The target is a Dabb family protein from Sporichthya.

Target sequence: MSGFRHVVMFRWQPEATAEQREAAISALGRLKEEVADLGRLSVGLDAGLAEGNADVVVVGDFPNSEAYLAYQSDPRHTKVVTEYLRPIIAERVALQYEL

Starting minibinder sequence: SEEQRERDRAELAMLEFQEEQIKQQKRALRKQLKQAEKEGGEGGEARAAALKAQIAQLAAIQLKLDVKIVALNVRLGIPQV

Predicted starting complex, target first:
């Protein structure tokens, strides 16, 4: 079966508090469960082994690009971005590719 | 259309610039808030309350910008999380 993978990495703003970071990670965990009908999300925290790394990675595995696009526009996803992430993230880099 | 996408990209750039300016303003106010809380007393508490109100006002403005930014990212196919 071919699949489709989405990867995004981001850093926290320097002033993001521990409480804000924890709330964002918790919101991503809930999103993972809520969008399980579209794909499988995985959230990873940087292990702290090198300077200059991103802080968080989100990997989404989807059956195809159409499922990824449905996730991208899904209100559950956009709500997490608006309420939890954009206020406290700095840099973000992303890519998608076929498996 | 390509013309609509170009207008959307221009609007997105403007909104993201405004969002960054607000983030910088909130950062400066949070530094001042930390100072006011360290000073304490009636004066420090009054300054802290005013700073918290200013930060909350900026957060409300940012939320409005972020709603628009997220909508544009969806329209333009720009990944978010």
């Amino acid at each position: 079966m071919s699949g489709f993978r989405h990867v995004v990495m981001f850093r926290w703003q320097p002033e993001a508090t521990a409480e804000q970071r924890e709330a964002a990670i918790s919101a991503l965990g809930r999103l993972k469960e809520e969008v399980a009908d579209l794909g499988r999300l995985s959230v990873g925290l940087d292990a702290g082994l090198a300077e200059g790394n991103a802080d968080v990675v989100v990997v989404g595995d989807f059956p195809n690009s159409e499922a990824y696009l449905a996730y991208q526009s899904d209100p559950r996803h956009t709500k997490v971005v608006t309420e939890y992430l954009r206020p406290i993230i700095a840099e973000r880099v992303a890519l998608q590719y076929e498996l | 259309s390509e013309e609509q996408r170009e207008r959307d990209r221009a609007e997105l750039a403007m909104l993201e610039f405004q969002e960054e300016q607000i983030k910088q303003q909130k950062r400066a106010l949070r530094k001042q808030l930390k100072q006011a809380e360290k000073e304490g007393g009636e004066g420090g508490e009054a300054r802290a309350a005013a700073l918290k109100a200013q930060i909350a006002q900026l957060a409300a403005i940012q939320l409005k910008l972020d709603v628009k930014i997220v909508a544009l990212n969806v329209r333009l196919g720009i990944p978010q999380v």

All structures and binding effects described here are computed, not measured.

Step 1 makes E16Q and Q80H. Judged against the starting design, the predicted hold is far looser. Binder Glu16 originally grazes target Arg86, and binder Gln80 rests on target Val81. The variant cannot be placed reliably, so its contacts offer no explanation.

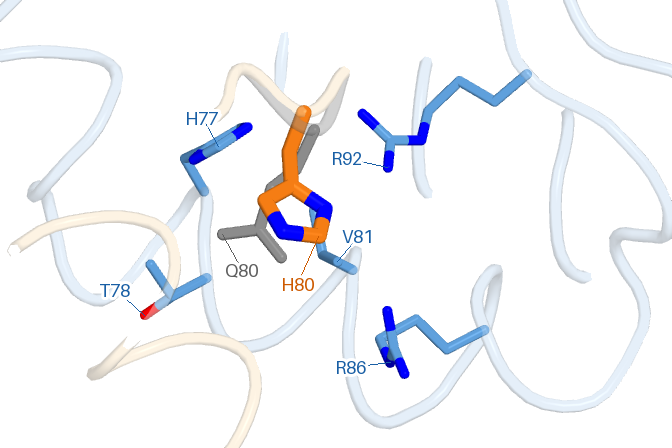
Q80H near target His77, Val81 and Arg86, with the old side chain gray, the new one orange and target residues blue. Dashes in these pictures mark polar contacts in a single prediction; the text counts only contacts that most of the models share.

Step 2, N73E with Q80L, is predicted to benefit binding. Binder Asn73 hardly reaches target Arg86 and Arg92, whereas the longer, negatively charged Glu73 forms salt bridges with both. Binder Leu80 keeps the contact with target Val81 and adds His77. Charge pairing and nonpolar packing may both help, and both mutations carry forward.

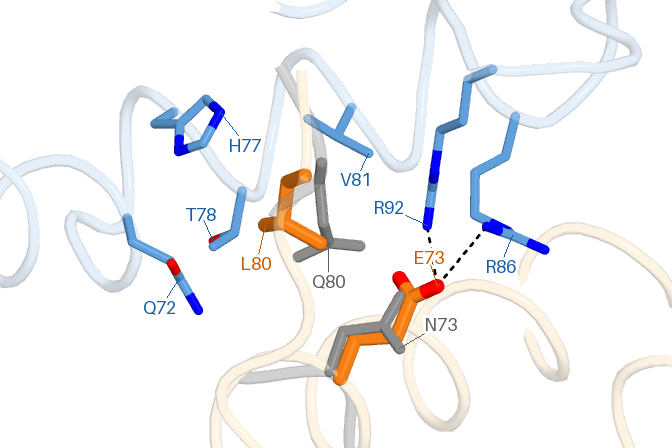
N73E and Q80L with target His77, Val81, Arg86 and Arg92.

In step 3, the E73R and L80I variant is predicted to bind worse than the best design so far. Binder Arg73 puts a positive charge beside target Arg86, and the pose shifts. Trading salt bridges for repulsion probably outweighs the packing that binder Ile80 adds on target Thr78.

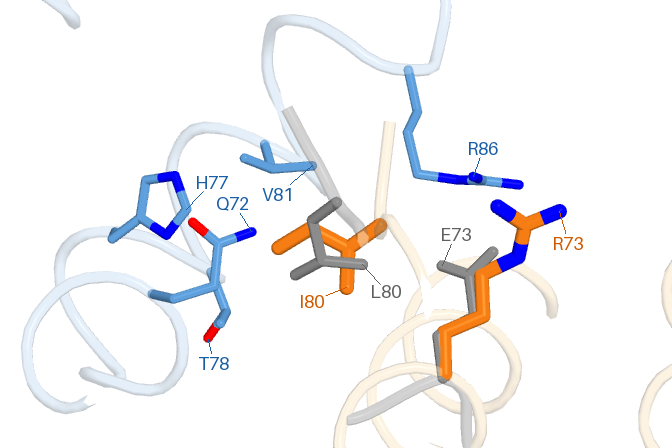
E73R and L80I near target Thr78 and Arg86, with the old binder laid onto the new pose.

Step 4 grafts on K23V, Q62R and V81E, improving the modelled grip. The binder's terminal Val81 lies against target Val8, Phe10, Val58 and Leu85. Glu81 keeps Phe10 and Leu85, adds target Val81 and Ile89, and pairs with Arg86 and Arg92. Glutamate seems to suit this mixed site, offering carbons for packing and a charged tip.

Meanwhile, binder Arg62 takes over from Lys23, bonding to the backbone of target Arg86 and leaning on Pro87. Binder Glu19 and Asp66 lose their salt bridges to Arg86. No single mutation can take the credit, and all three carry forward.

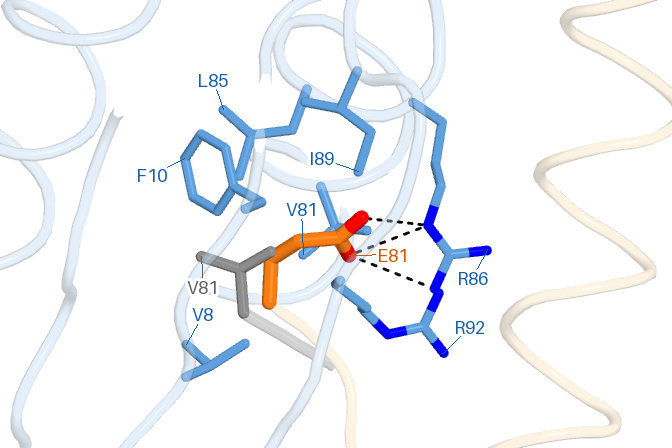
V81E among target Phe10, Leu85, Arg86, Ile89 and Arg92.

In step 5, V74S, G77D and L80Q push predicted binding sharply downward. Binder Ser74 nearly loses the contact valine makes with target Ser73, and binder Asp77 finds no steady partner. Binder Gln80 gains a backbone hydrogen bond to target Gln72, but binder Glu81 lets go of target Phe10 and His77, suggesting a poorly seated tail.

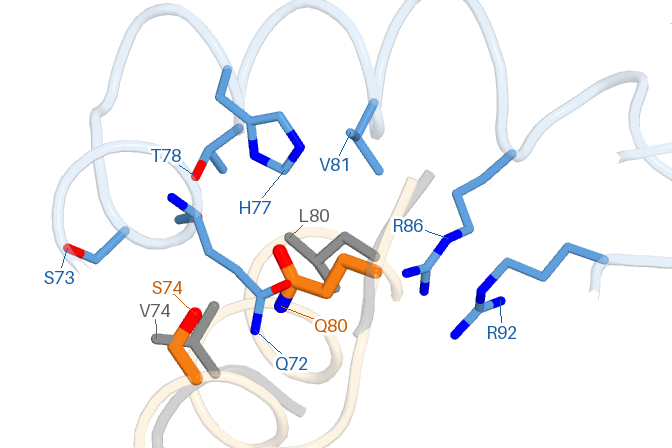
V74S and L80Q beside target Gln72, Ser73 and His77.

Step 6 alters the binder by R62I and D66N. Its computed grip is greatly loosened. Binder Ile62 has no side-chain donor for the backbone of target Arg86 and also leaves Pro87. Binder Asn66 hydrogen-bonds to Arg86, but binder Glu73 loses its salt bridge there. These losses plausibly dominate.

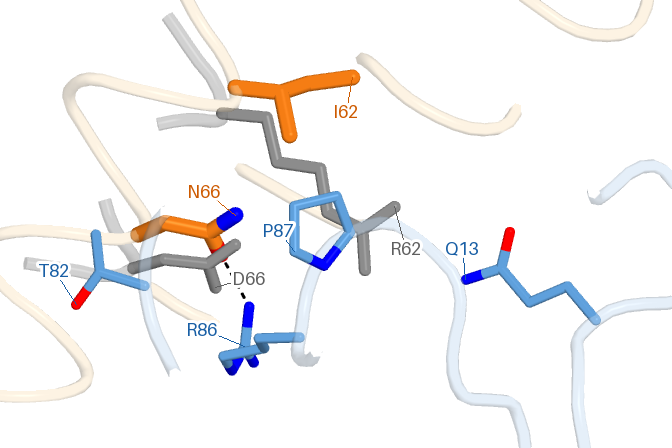
R62I and D66N near target Arg86 and Pro87.

Step 7 makes R62T and E73K. Against the best design so far, the predicted hold is far looser, with no dependable pose. Threonine is probably too short to replace binder Arg62's hydrogen bond, and lysine would bring like charge toward target Arg86 and Arg92.

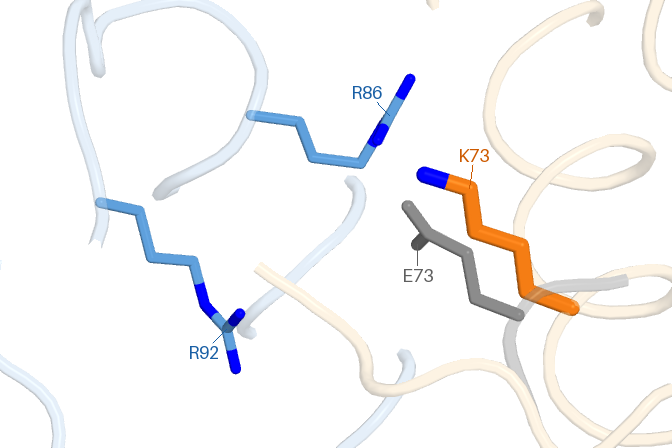
E73K with target Arg86 and Arg92.

Step 8, D66I with L80R, is expected to be detrimental to binding. Binder Ile66 adds packing on target Thr82 and Pro87, and binder Arg80 hydrogen-bonds to target Gln72, His77 and Thr78. However, binder Val67 and Val70 lose target Thr82, and Val70 also loses Thr78. The new polar bonds, which compete with water, may not repay that loss.

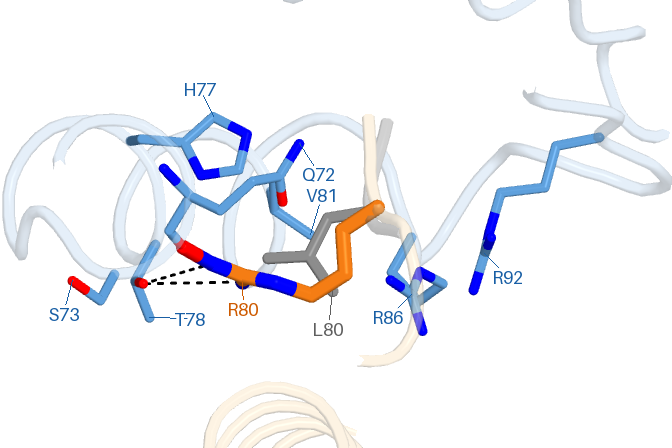
L80R beside target Gln72, His77 and Thr78.

In step 9, the V67I, V70T and E73M variant is predicted to bind far worse. The binder's two valines had covered target Thr78 and Thr82, and methionine cannot reproduce Glu73's salt bridges. Without a trustworthy pose, disturbed packing and lost charge remain only possible causes.

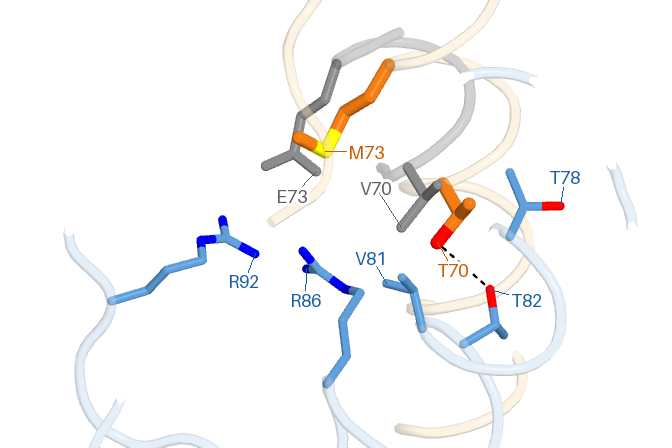
V70T and E73M near target Thr78, Thr82, Arg86 and Arg92.

Step 10 introduces V70A and E81L, greatly loosening the modelled grip. No reliable arrangement emerges. Alanine would offer less surface to target Thr78 and Thr82, while leucine could not pair with the target's arginines.

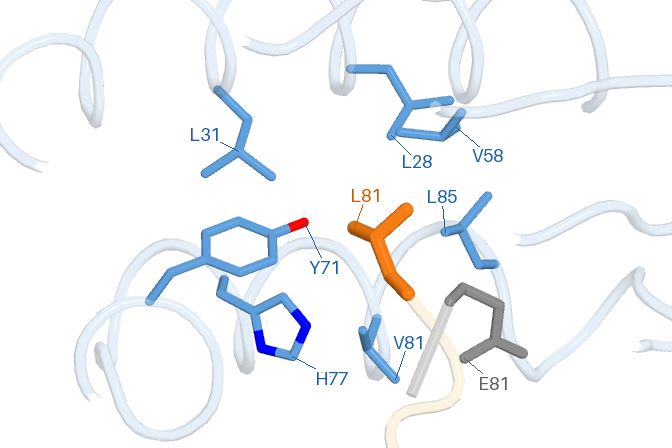
E81L with target Val58, Tyr71, Val81 and Leu85.

In step 11, L63M and E81G send predicted binding steeply down. Binder Met63 adds contact with target Glu83. Binder Gly81 makes backbone hydrogen bonds to target His6, Tyr71 and His77, but these apparently cannot replace glutamate's packing and salt bridges.

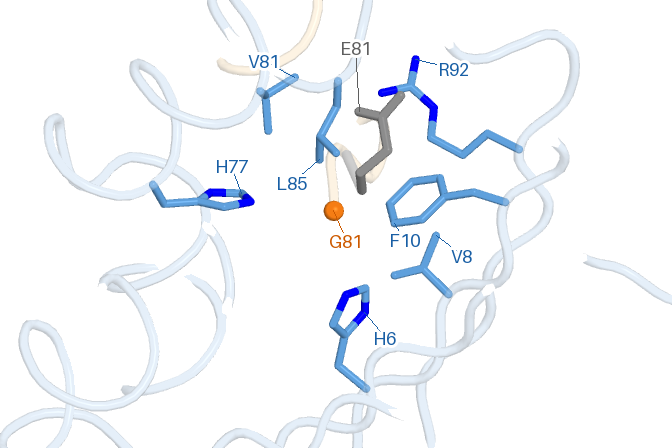
E81G near target His6, Phe10, His77 and Arg92.

Step 12 changes the binder by D66T and E81Y. Its predicted grip is loosened. Binder Tyr81 packs against the same target residues as glutamate and hydrogen-bonds to Arg92, but forms no salt bridges. The missing charge is a plausible cause, although binder Thr66 also gains target Thr82 as binder Val70 loses it.

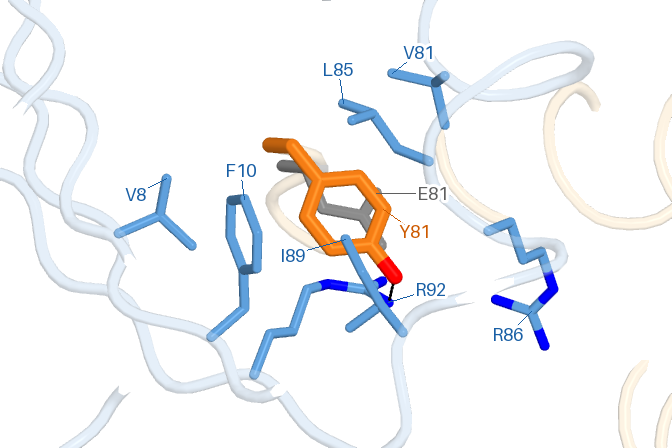
E81Y among target Phe10, Leu85, Arg86 and Arg92.

Step 13 makes I69E, E73R and V74I. Compared with the best design so far, the computed hold is far looser, and the binder's placement is uncertain. As in steps 3 and 7, a positive residue replaces binder Glu73, so repulsion from target Arg86 and Arg92 is a reasonable suspect, though not an isolated one.

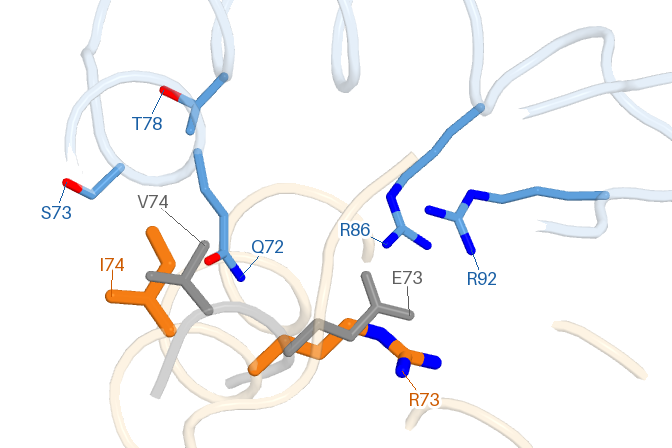
E73R and V74I near target Ser73, Arg86 and Arg92.

Step 14, D66L with V67K, is predicted to be beneficial for binding. Binder Asp66, without its salt bridge since step 4, merely rests on target Arg86. Leu66 covers both Arg86 and Pro87, probably a better use of this spot than an unpaired charge. Binder Lys67 keeps valine's contact with target Thr82, which binder Val70 loses, and binder Arg62 gains a hydrogen bond to the backbone of target Pro87. Both mutations carry forward.

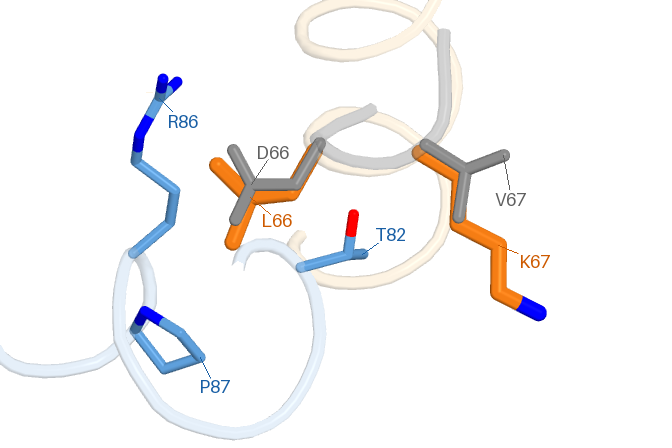
D66L and V67K beside target Thr82, Arg86 and Pro87.

In step 15, the L63W and P79R variant is expected to bind far worse, and it has no convincing pose. Binder Pro79 had rested on target Ala94 and Gln96, its backbone bonded to Arg92. Losing that rigid ring may unsettle the tail, while tryptophan may crowd target Thr82.

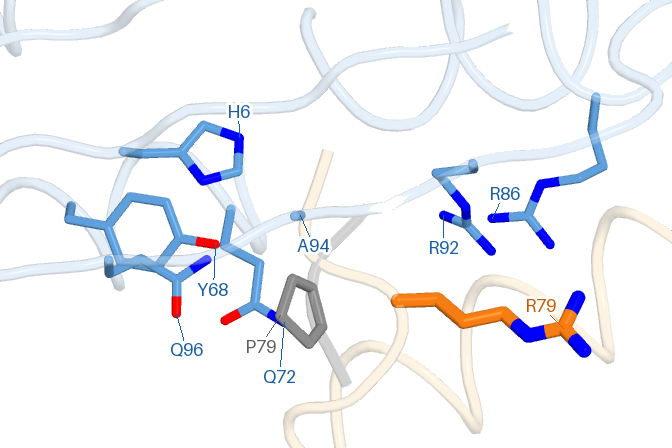
P79R near target Arg92, Ala94 and Gln96.

Step 16 grafts L66Q and P79L onto the best design so far, loosening its predicted grip severely. Binder Leu79 meets target Tyr68 and Gln72 instead of proline's partners. Binder Gln66 hydrogen-bonds to target Arg86 but gives up Pro87, and binder Glu73 loses its bridge to target Arg92. Both helix and tail appear less well anchored.

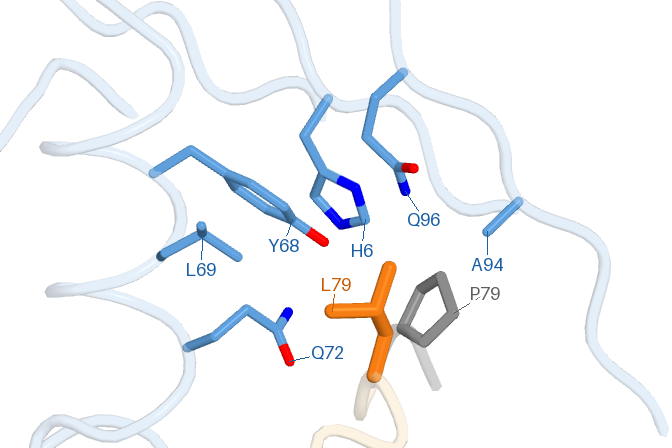
P79L with target Tyr68, Gln72, Ala94 and Gln96.

In step 17, R62F, L66Y and P79N push expected binding far downward. With no credible pose, the cause is uncertain. The binder loses Arg62's hydrogen-bond donors and Pro79's rigidity, and two aromatic rings may be too bulky near target Pro87.

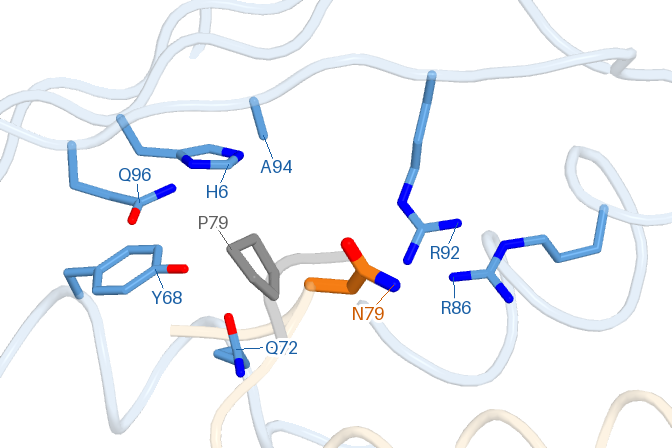
P79N near target Arg92, Ala94 and Gln96, with the variant laid onto the earlier design's pose.

Step 18 alters the binder by R62K and E81Q. Its modelled grip becomes much looser. Binder Lys62 bonds to the backbone of target Pro87 but no longer to that of Arg86. Binder Gln81 retains glutamate's packing, yet the salt bridge to target Arg86 becomes a neutral hydrogen bond. Similar shape seems insufficient: arginine's branched donor group, glutamate's charge or both may matter.

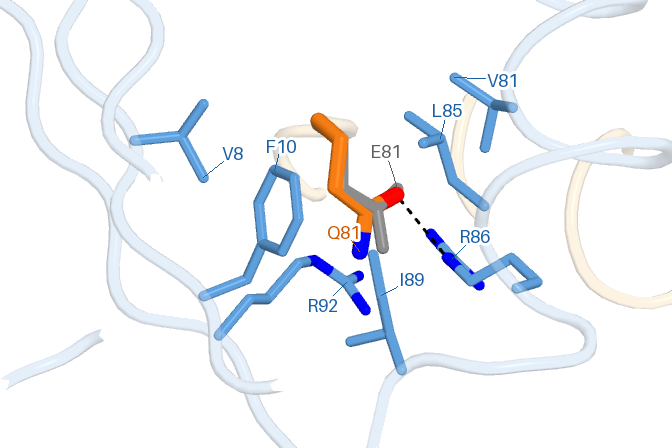
E81Q among target Phe10, Leu85, Arg86 and Arg92.

Step 19 makes L63V and V74A. Judged against the best design so far, the predicted hold is far looser. Binder Val63 only skims target Thr82, binder Ala74 loses target Ser73, and binder Leu80 comes off target Val81. The shortened side chains probably no longer fill the gap between the proteins.

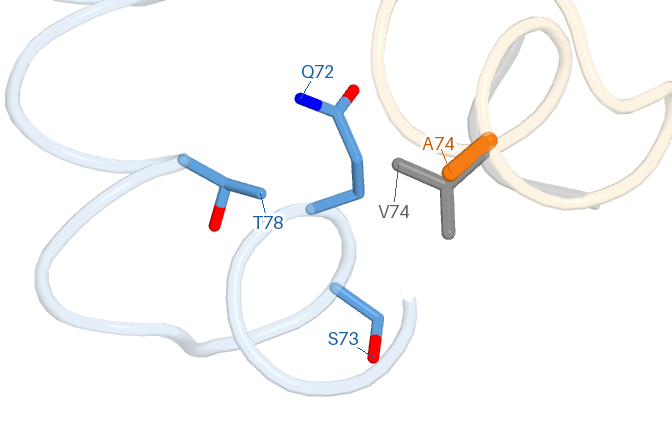
V74A beside target Gln72, Ser73 and Thr78.

The best design overall comes from step 14 and is predicted to bind far better than the start. It carries K23V, Q62R, D66L, V67K, N73E, Q80L and V81E.

Final sequence: SEEQRERDRAELAMLEFQEEQIVQQKRALRKQLKQAEKEGGEGGEARAAALKAQIAQLAAIRLKLLKKIVALEVRLGIPLE

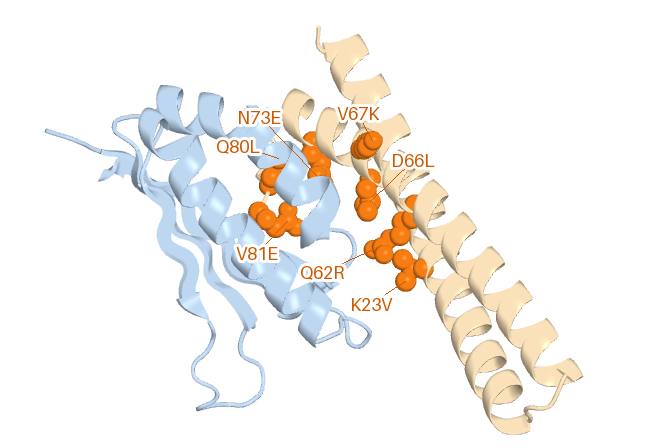
The final complex, with the target pale blue, the binder pale orange and side chains that differ from the start as orange spheres.

The predictions favor a binder organized around target Arg86 and Arg92, although every step combines mutations, so individual preferences are inferences. Glutamate at binder position 73 pairs with both arginines, and another at 81 combines charge pairing with packing against target Phe10, Leu85 and Ile89. Arginine at binder position 62 supplies hydrogen bonds to the target backbone at Arg86 and Pro87, while leucine at 66 covers those same residues.

Around these anchors, the predictions favor moderate-sized nonpolar side chains: binder Leu63 on target Thr82, Val70 on target Thr78, Val74 on target Ser73, Pro79 on target Ala94 and Gln96, and Leu80 on target His77 and Val81. On the binder, they argue against positive charge at 73, removing the charge at 81, replacing Arg62 or Pro79, and shrinking the helix's packing residues.